Scientist: How does the starting nanobody sit on its target, the ribonuclease P protein component from Bacillota?

Target: MEECILERLASKEDFRRVYAGGNLKYGRYVVVTALPVDEEIVRVGFSVGRKVGNAVTRNRIKRRMREIVRGVSPELAPGYHIVIGAKRSSAAASFADLRADLLKAMQGLRCLPRMMNGGENA

Starting nanobody: EVQLVESGGGLVQPGGSLRLSCTASGMISSINFMGWYRQAPGNQRELAATINSNGNTIYADSVKGRFTISRDKNTVYLQMNSLKPEDTAVYYCHLLDFGDGLDFDDYWGQGTQVTVSS

The two are predicted to dock like this:
């Protein structure tokens, strides 16, 4: 099981490309945009703006989202560039609620399949 | 500051049609999505349709083939055909503005009631 290579999506141009062409899922705490690409890996970027809080809060939310994504990286579908944006509401979310919201959005975008919950396709 | 001006909505019989419009005023970045989310009584707010500034569209499965979203700059239109009672909801115009890609802002309209009743 060596298919889970997770890399950072960092450049402003890469974020803009994902937003311009990607599919979008709006959760309670997050906005996830995913663009299918012709690569064997997954690239993830995080957008946590000033509306979420001060620098301490923003760094905490970014760390939580990064931890959540790394925790499911073996199950990520390859060939996506993903931008995960934090909504203002994320500052008050528990880790468990943020995780559930983020994973649901990623499953809805098909960049995270539901492999261990029954093995059913679409 | 961005403001959303909505119009449309109302009461219609099953099988009927309605057209919603929403205009965003103010400074809007070149990459954004505009569209509608809807909320029926007892349910969570869910996407109905949205269209980005490049013309890419996203529809909920429940409305595909019946709703058509279109866009002219900062004004979006939702043509709702073959309306069903389950389409009854408050429809909220939504703008998701990605700015320069490092942050985003979202804006919501006040909502427009759509009622489909026999």
């Amino acid at each position: 099981m060596e298919e889970c290579i997770l890399e950072r999506l960092a450049s402003k141009e890469d974020f803009r490309r994902v937003y311009a062409g990607g599919n979008l899922k709006y959760g309670r705490y997050v906005v996830v945009t995913a663009l299918p690409v012709d690569e064997e890996i997954v690239r993830v970027g995080f957008s946590v703006g000033r509306k979420v809080g001060n620098a301490v809060t923003r760094n905490r939310i970014k760390r939580r989202m990064r931890e959540i994504v790394r925790g499911v990286s073996p199950e990520l579908a390859p060939g996506y560039h993903i931008v995960i944006g934090a909504k203002r509401s994320s500052a008050a979310a528990s880790f468990a609620d943020l995780r559930a919201d983020l994973l649901k959005a990623m499953q809805g975008l098909r960049c995270l399949p539901r492999m261990m919950n029954g093995g059913e396709n679409a | 500051e961005v403001q959303l001006v909505e119009s449309g909505g109302g009461l219609v019989q099953p099988g009927g049609s309605l057209r919603l419009s929403c205009t965003a005023s103010g400074m809007i970045s070149s990459i954004n999505f505009m569209g509608w989310y809807r909320q029926a009584p007892g349910n969570q707010r869910e996407l109905a349709a949205t269209i980005n500034s490049n013309g890419n569209t996203i529809y909920a499965d429940s409305v595909k083939g019946r709703f058509t979203i279109s866009r002219d700059k900062n004004t979006v239109y939702l043509q709702m055909n073959s309306l069903k009672p389950e389409d009854t909801a408050v429809y909220y115009c939504h703008l998701l503005d990605f700015g320069d890609g490092l942050d985003f802002d979202d804006y919501w309209g006040q909502g427009t009631q759509v009622t489909v009743s026999s």

Colleague: Every structure and outcome here is computed, not measured. Numbering is sequential, without antibody conventions. The binder's CDR3 stretches across target Lys12, Tyr19, Tyr26 and Lys51. CDR1 meets the helix bearing Arg16, CDR2 meets Ala20, Asn23 and Leu24, and framework Tyr37 and Trp108 rest on target Tyr26.

Scientist: Binder Gly101, in CDR3, grazes target Phe15 and Tyr19. With glycine 101 to alanine, does the design hold on as well?

Colleague: Just as well, in prediction. Alanine meets Lys12 and its backbone hydrogen-bonds to Tyr19, but binder Asp100 loses its Lys12 salt bridge. The baseline, our best design so far, stays.

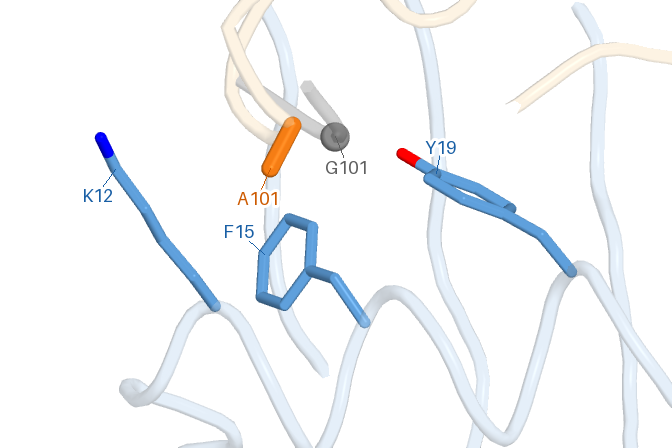
Glycine 101 to alanine near Lys12, Phe15 and Tyr19, with the old side chain gray, the new orange and target residues blue. Only one of the repeated predictions is pictured each time, with dashes for its possible hydrogen bonds; the description keeps to bonds found in a majority of the models.

Scientist: CDR3's Phe98 rests on target Tyr19. Would phenylalanine 98 to histidine help or hurt?

Colleague: Hurt badly, the prediction says, leaving no reliable pose. A smaller, polar ring probably suits Tyr19 less.

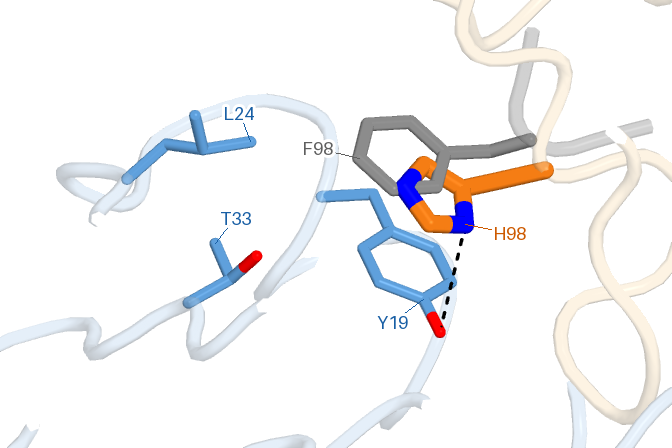
Phenylalanine 98 to histidine near target Tyr19, Leu24 and Thr33.

Scientist: CDR3's His94 lies against target Tyr26. What would you expect from histidine 94 to tyrosine?

Colleague: Expect much weaker binding. The placement becomes uncertain; perhaps the larger ring crowds the binder residues around Tyr26.

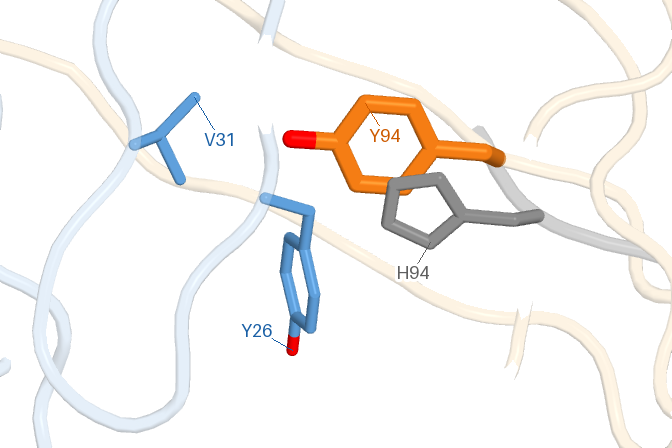
Histidine 94 to tyrosine near target Tyr26 and Val31.

Scientist: In CDR2, Asn56 skims target Ala20 and Gly21, while Ile58 contacts Asn23 and Leu24. CDR3's Asp105 brushes Lys51. Do asparagine 56 to arginine, isoleucine 58 to methionine and aspartate 105 to glutamate together weaken binding?

Colleague: No, they strengthen predicted binding, and all enter the baseline. Arginine hydrogen-bonds to Asn23 and the Gly21 and Gly22 backbone, while the others keep their contacts. Its reach may help, but this design cannot apportion credit.

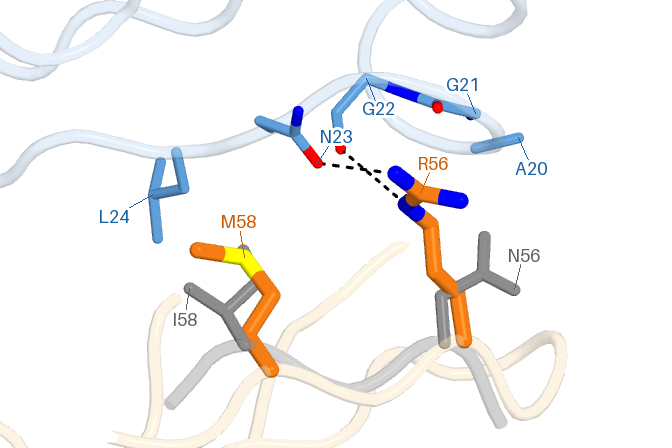
Asparagine 56 to arginine and isoleucine 58 to methionine beside target Ala20 through Leu24.

Scientist: Binder Met58 now contacts target Asn23 and Leu24. Where does methionine 58 to isoleucine stand?

Colleague: Far behind the baseline, with no dependable predicted pose. Methionine's flexibility may matter alongside the other two edits, since isoleucine was workable at the start.

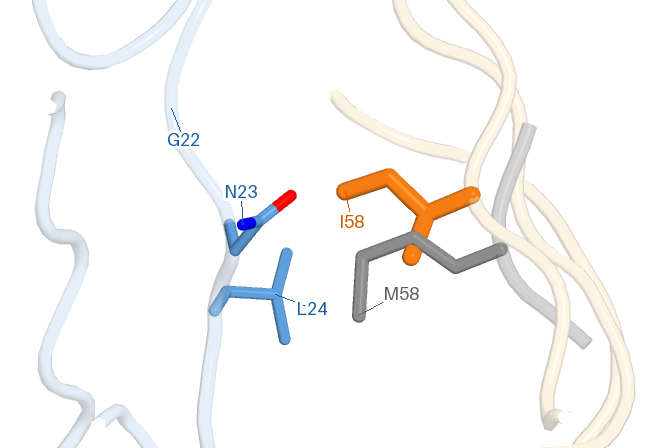
Methionine 58 to isoleucine near target Gly22, Asn23 and Leu24.

Scientist: CDR3's Phe104 nestles among target Val31, Lys51 and Gly85 through Lys87. Is phenylalanine 104 to tryptophan favourable?

Colleague: Unfavourable, as modelled. Tryptophan keeps those contacts and hydrogen-bonds to Ser47, but binder Leu102 leaves Lys12. The extra bulk may shift the loop.

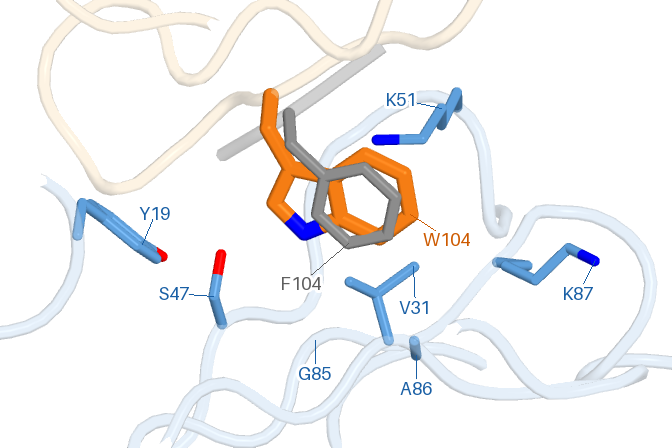
Phenylalanine 104 to tryptophan among target Val31, Ser47, Lys51 and Lys87.

Scientist: CDR1's Phe33 touches target Leu24, Arg56 bonds to Gly21 through Asn23, and Glu105 skims Lys51. Does the hold survive phenylalanine 33 to tyrosine, arginine 56 to asparagine and glutamate 105 to aspartate?

Colleague: It is predicted to be far weaker. Tyrosine adds backbone hydrogen bonds with Tyr19 and Gly22, but asparagine bonds only to Ala20. Losing arginine's network is a plausible, unproven cause.

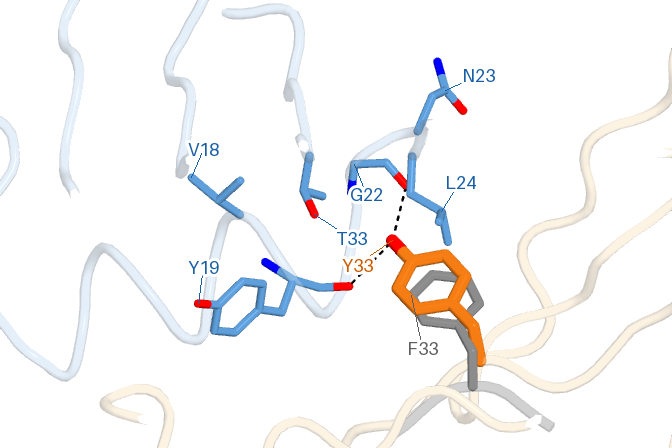
Phenylalanine 33 to tyrosine near target Tyr19, Gly22 and Leu24.

Scientist: In CDR3, Asp100 touches target Lys12, Leu102 touches Lys12, Phe15 and Ser47, and Asp103 pairs with Lys51. Would aspartate 100 to serine, leucine 102 to serine and aspartate 103 to threonine help or hurt?

Colleague: Hurt greatly, with no convincing computed pose. Two negative charges facing lysines vanish along with a hydrophobic side chain, and any of these could matter.

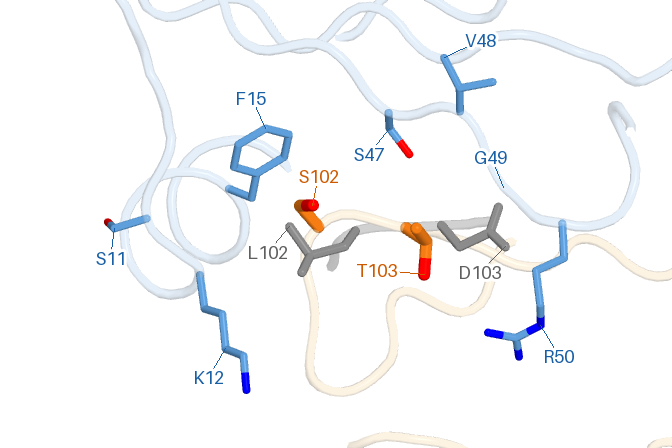
Leucine 102 to serine and aspartate 103 to threonine near target Lys12, Phe15 and Ser47.

Scientist: What about leucine 102 to methionine alone, at that contact with Lys12, Phe15 and Ser47?

Colleague: Expect roughly unchanged binding, so leucine stays. Only the backbone hydrogen bond to Ser47 remains, suggesting it counts more than leucine's packing.

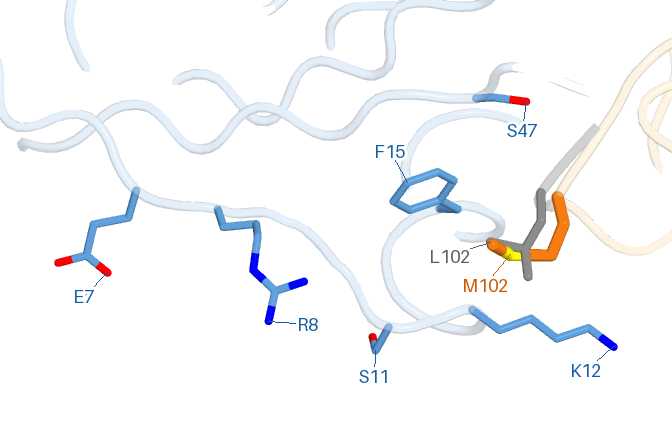
Leucine 102 to methionine near target Lys12, Phe15 and Ser47.

Scientist: Binder Asp103 makes a salt bridge with target Lys51. Does aspartate 103 to leucine weaken binding?

Colleague: Yes, severely in prediction, and the pose is unresolved. Leucine cannot offset the positive charge around Arg50 and Lys51, a likely cost.

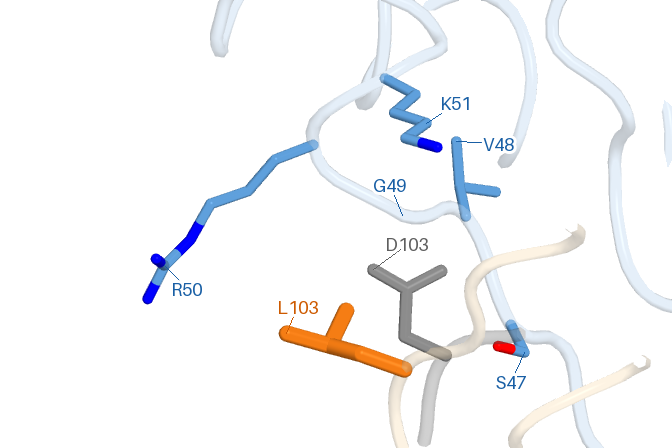
Aspartate 103 to leucine beside target Ser47 through Lys51.

Scientist: Binder Gly101 still just grazes target Phe15 and Tyr19. Where does glycine 101 to tryptophan stand?

Colleague: Level with the baseline in prediction, so glycine stays. Tryptophan spreads over Ala10 through Lys12 and Phe15, but binder Leu102 loses Lys12. As with alanine, gains and losses seem to cancel.

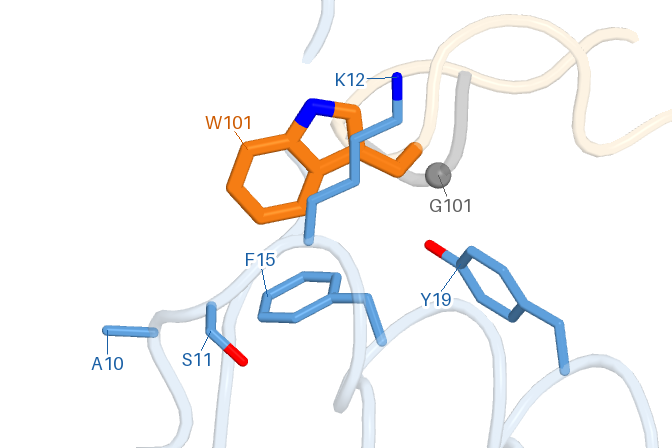
Glycine 101 to tryptophan near target Ala10, Lys12, Phe15 and Tyr19.

Scientist: CDR2's Asn52 hydrogen-bonds to target Ala20's backbone, His94 meets Tyr26, and Phe98 meets Tyr19. Are asparagine 52 to tyrosine, histidine 94 to lysine and phenylalanine 98 to leucine favourable together?

Colleague: Strongly unfavourable, with no trustworthy predicted pose. Both target tyrosines lose a ring partner and a small polar residue turns bulky, so blame cannot be assigned.

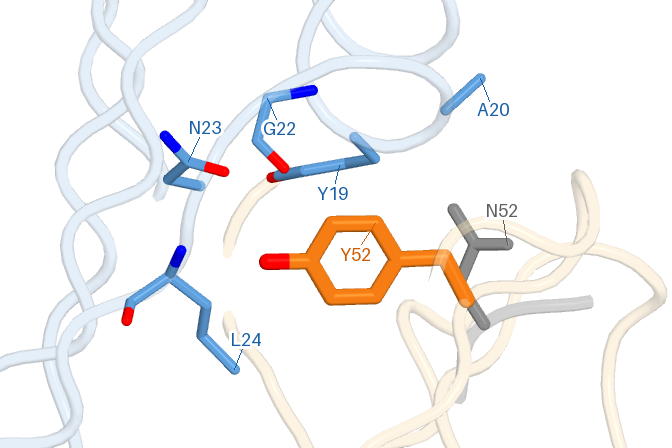
Asparagine 52 to tyrosine, overlaid on the earlier pose, near target Tyr19, Ala20 and Gly22.

Scientist: With aspartate 103 to glycine, at the salt bridge to target Lys51, does the design hold on as well?

Colleague: No, far less well as modelled. Glycine's backbone bonds to Ser47, but the bridge goes, binder Leu102 leaves Lys12 and Trp108 leaves Tyr26. As with leucine, the missing charge is the suspect.

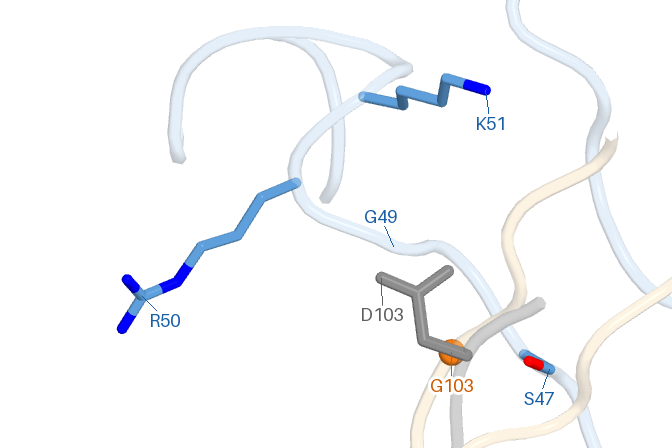
Aspartate 103 to glycine near target Ser47, Arg50 and Lys51.

Scientist: Would phenylalanine 98 to tryptophan, against target Tyr19, help or hurt?

Colleague: Hurt considerably; the prediction finds no secure placement. Given histidine's result, this spot seems to need phenylalanine's size and nonpolar ring.

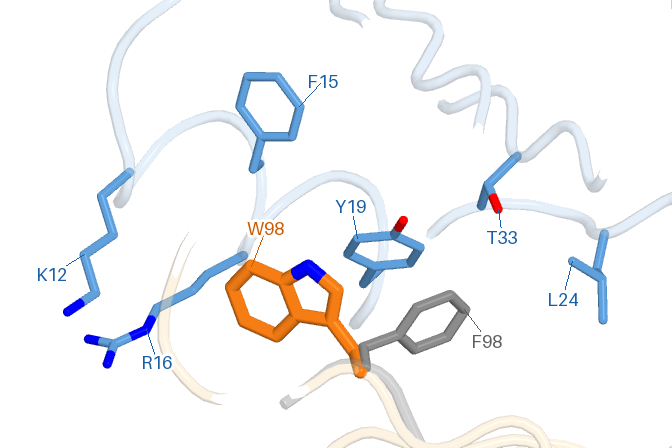
Phenylalanine 98 to tryptophan near target Phe15, Tyr19 and Leu24.

Scientist: CDR2's Asn54 hardly reaches target Ala20. What would you expect from asparagine 54 to methionine?

Colleague: Expect stronger binding, probably, and it joins the baseline. Methionine also only brushes Ala20, so contacts don't explain the gain.

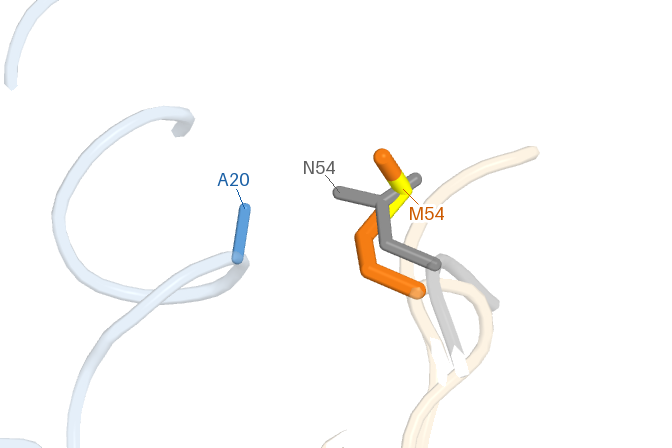
Asparagine 54 to methionine near target Ala20.

Scientist: CDR3's Leu96 leans on target Leu24. Does leucine 96 to arginine weaken binding?

Colleague: Yes, sharply in prediction, leaving the pose in doubt. It probably forces a charge into a hydrophobic contact.

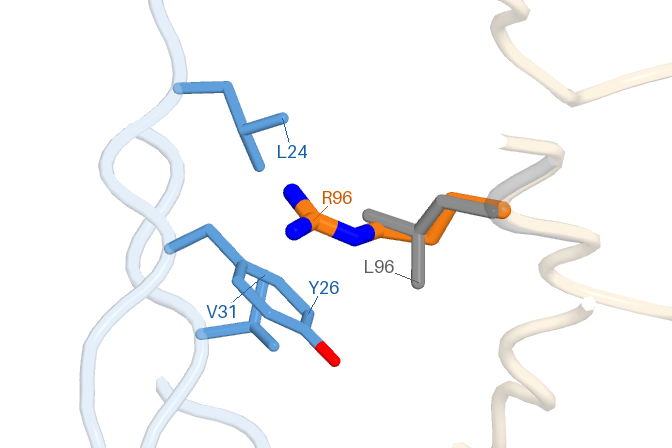
Leucine 96 to arginine, overlaid on the earlier pose, near target Leu24, Tyr26 and Val31.

Scientist: CDR1's Ser30 now only skims target Arg16. Where does serine 30 to glycine stand?

Colleague: Ahead in prediction, making it the baseline. Glycine has no lasting contact, but binder Ile31 gains Ala20 and Asp100 bonds to Arg16 through backbone, though Glu105 loses a salt bridge with Arg88. Added flexibility may let neighbours settle.

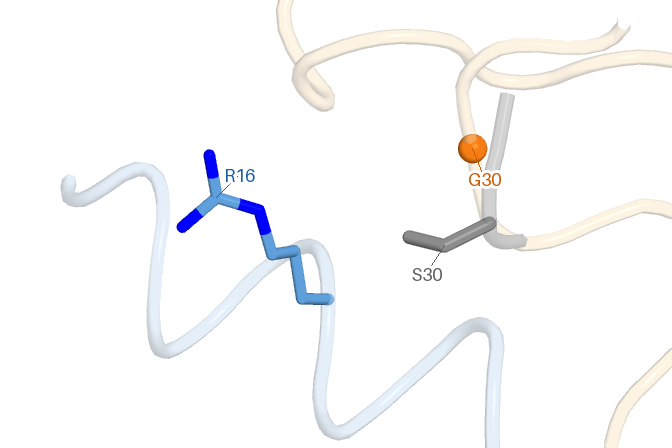
Serine 30 to glycine near target Arg16.

Scientist: In CDR3, Asp100 engages target Lys12 and Arg16, Leu102 meets Lys12 and Ser47, and Asp106 hydrogen-bonds to Tyr26. Are aspartate 100 to glutamate, leucine 102 to tyrosine and aspartate 106 to asparagine favourable?

Colleague: Very unfavourable, with no credible computed pose. Larger side chains near Lys12 or the lost charge beside Tyr26 could be responsible.

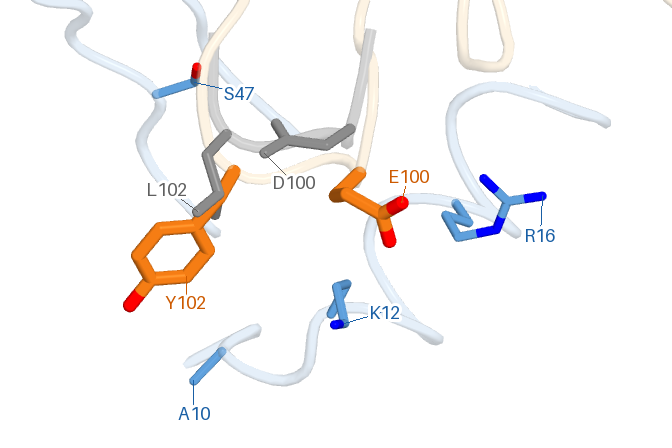
Leucine 102 to tyrosine and aspartate 100 to glutamate near target Lys12, Arg16 and Ser47.

Scientist: Which design is best overall?

Colleague: The one carrying Gly30, Met54, Arg56, Met58 and Glu105. Its predicted binding is far better than the start's, with a confidently modelled interface.

Final nanobody: EVQLVESGGGLVQPGGSLRLSCTASGMISGINFMGWYRQAPGNQRELAATINSMGRTMYADSVKGRFTISRDKNTVYLQMNSLKPEDTAVYYCHLLDFGDGLDFEDYWGQGTQVTVSS

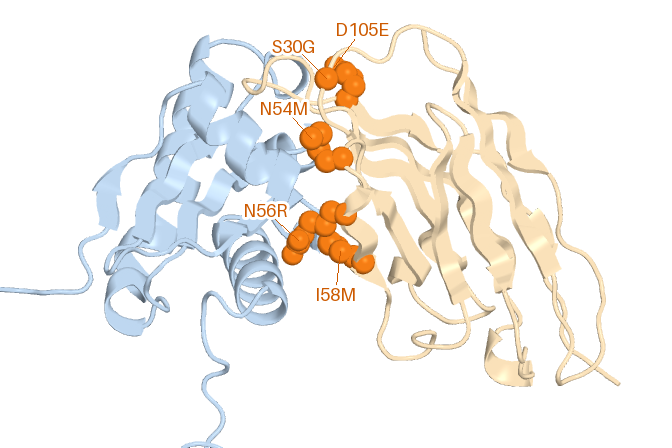
The final complex, target pale blue and binder pale orange, with side chains that differ from the start as orange spheres.

Scientist: What does this target want from a binder?

Colleague: The predictions favor closely fitted side chains: binder Phe98 on target Tyr19, Leu96 on Leu24, His94 on Tyr26, and Phe104 between Val31 and Lys87. They favor aspartate at 103, although the final model shows it against Gly49 without the Lys51 salt bridge. In CDR2 they favor methionine at 54 and 58, with Arg56 reaching the target's glycine loop, though arginine's own share is uncertain. Glycine suits position 30, while 101 tolerates alanine or tryptophan and 102 tolerates methionine. Avoid larger rings at 94, 98 and 104, histidine at 98, arginine at 96, and removing the charge at 103.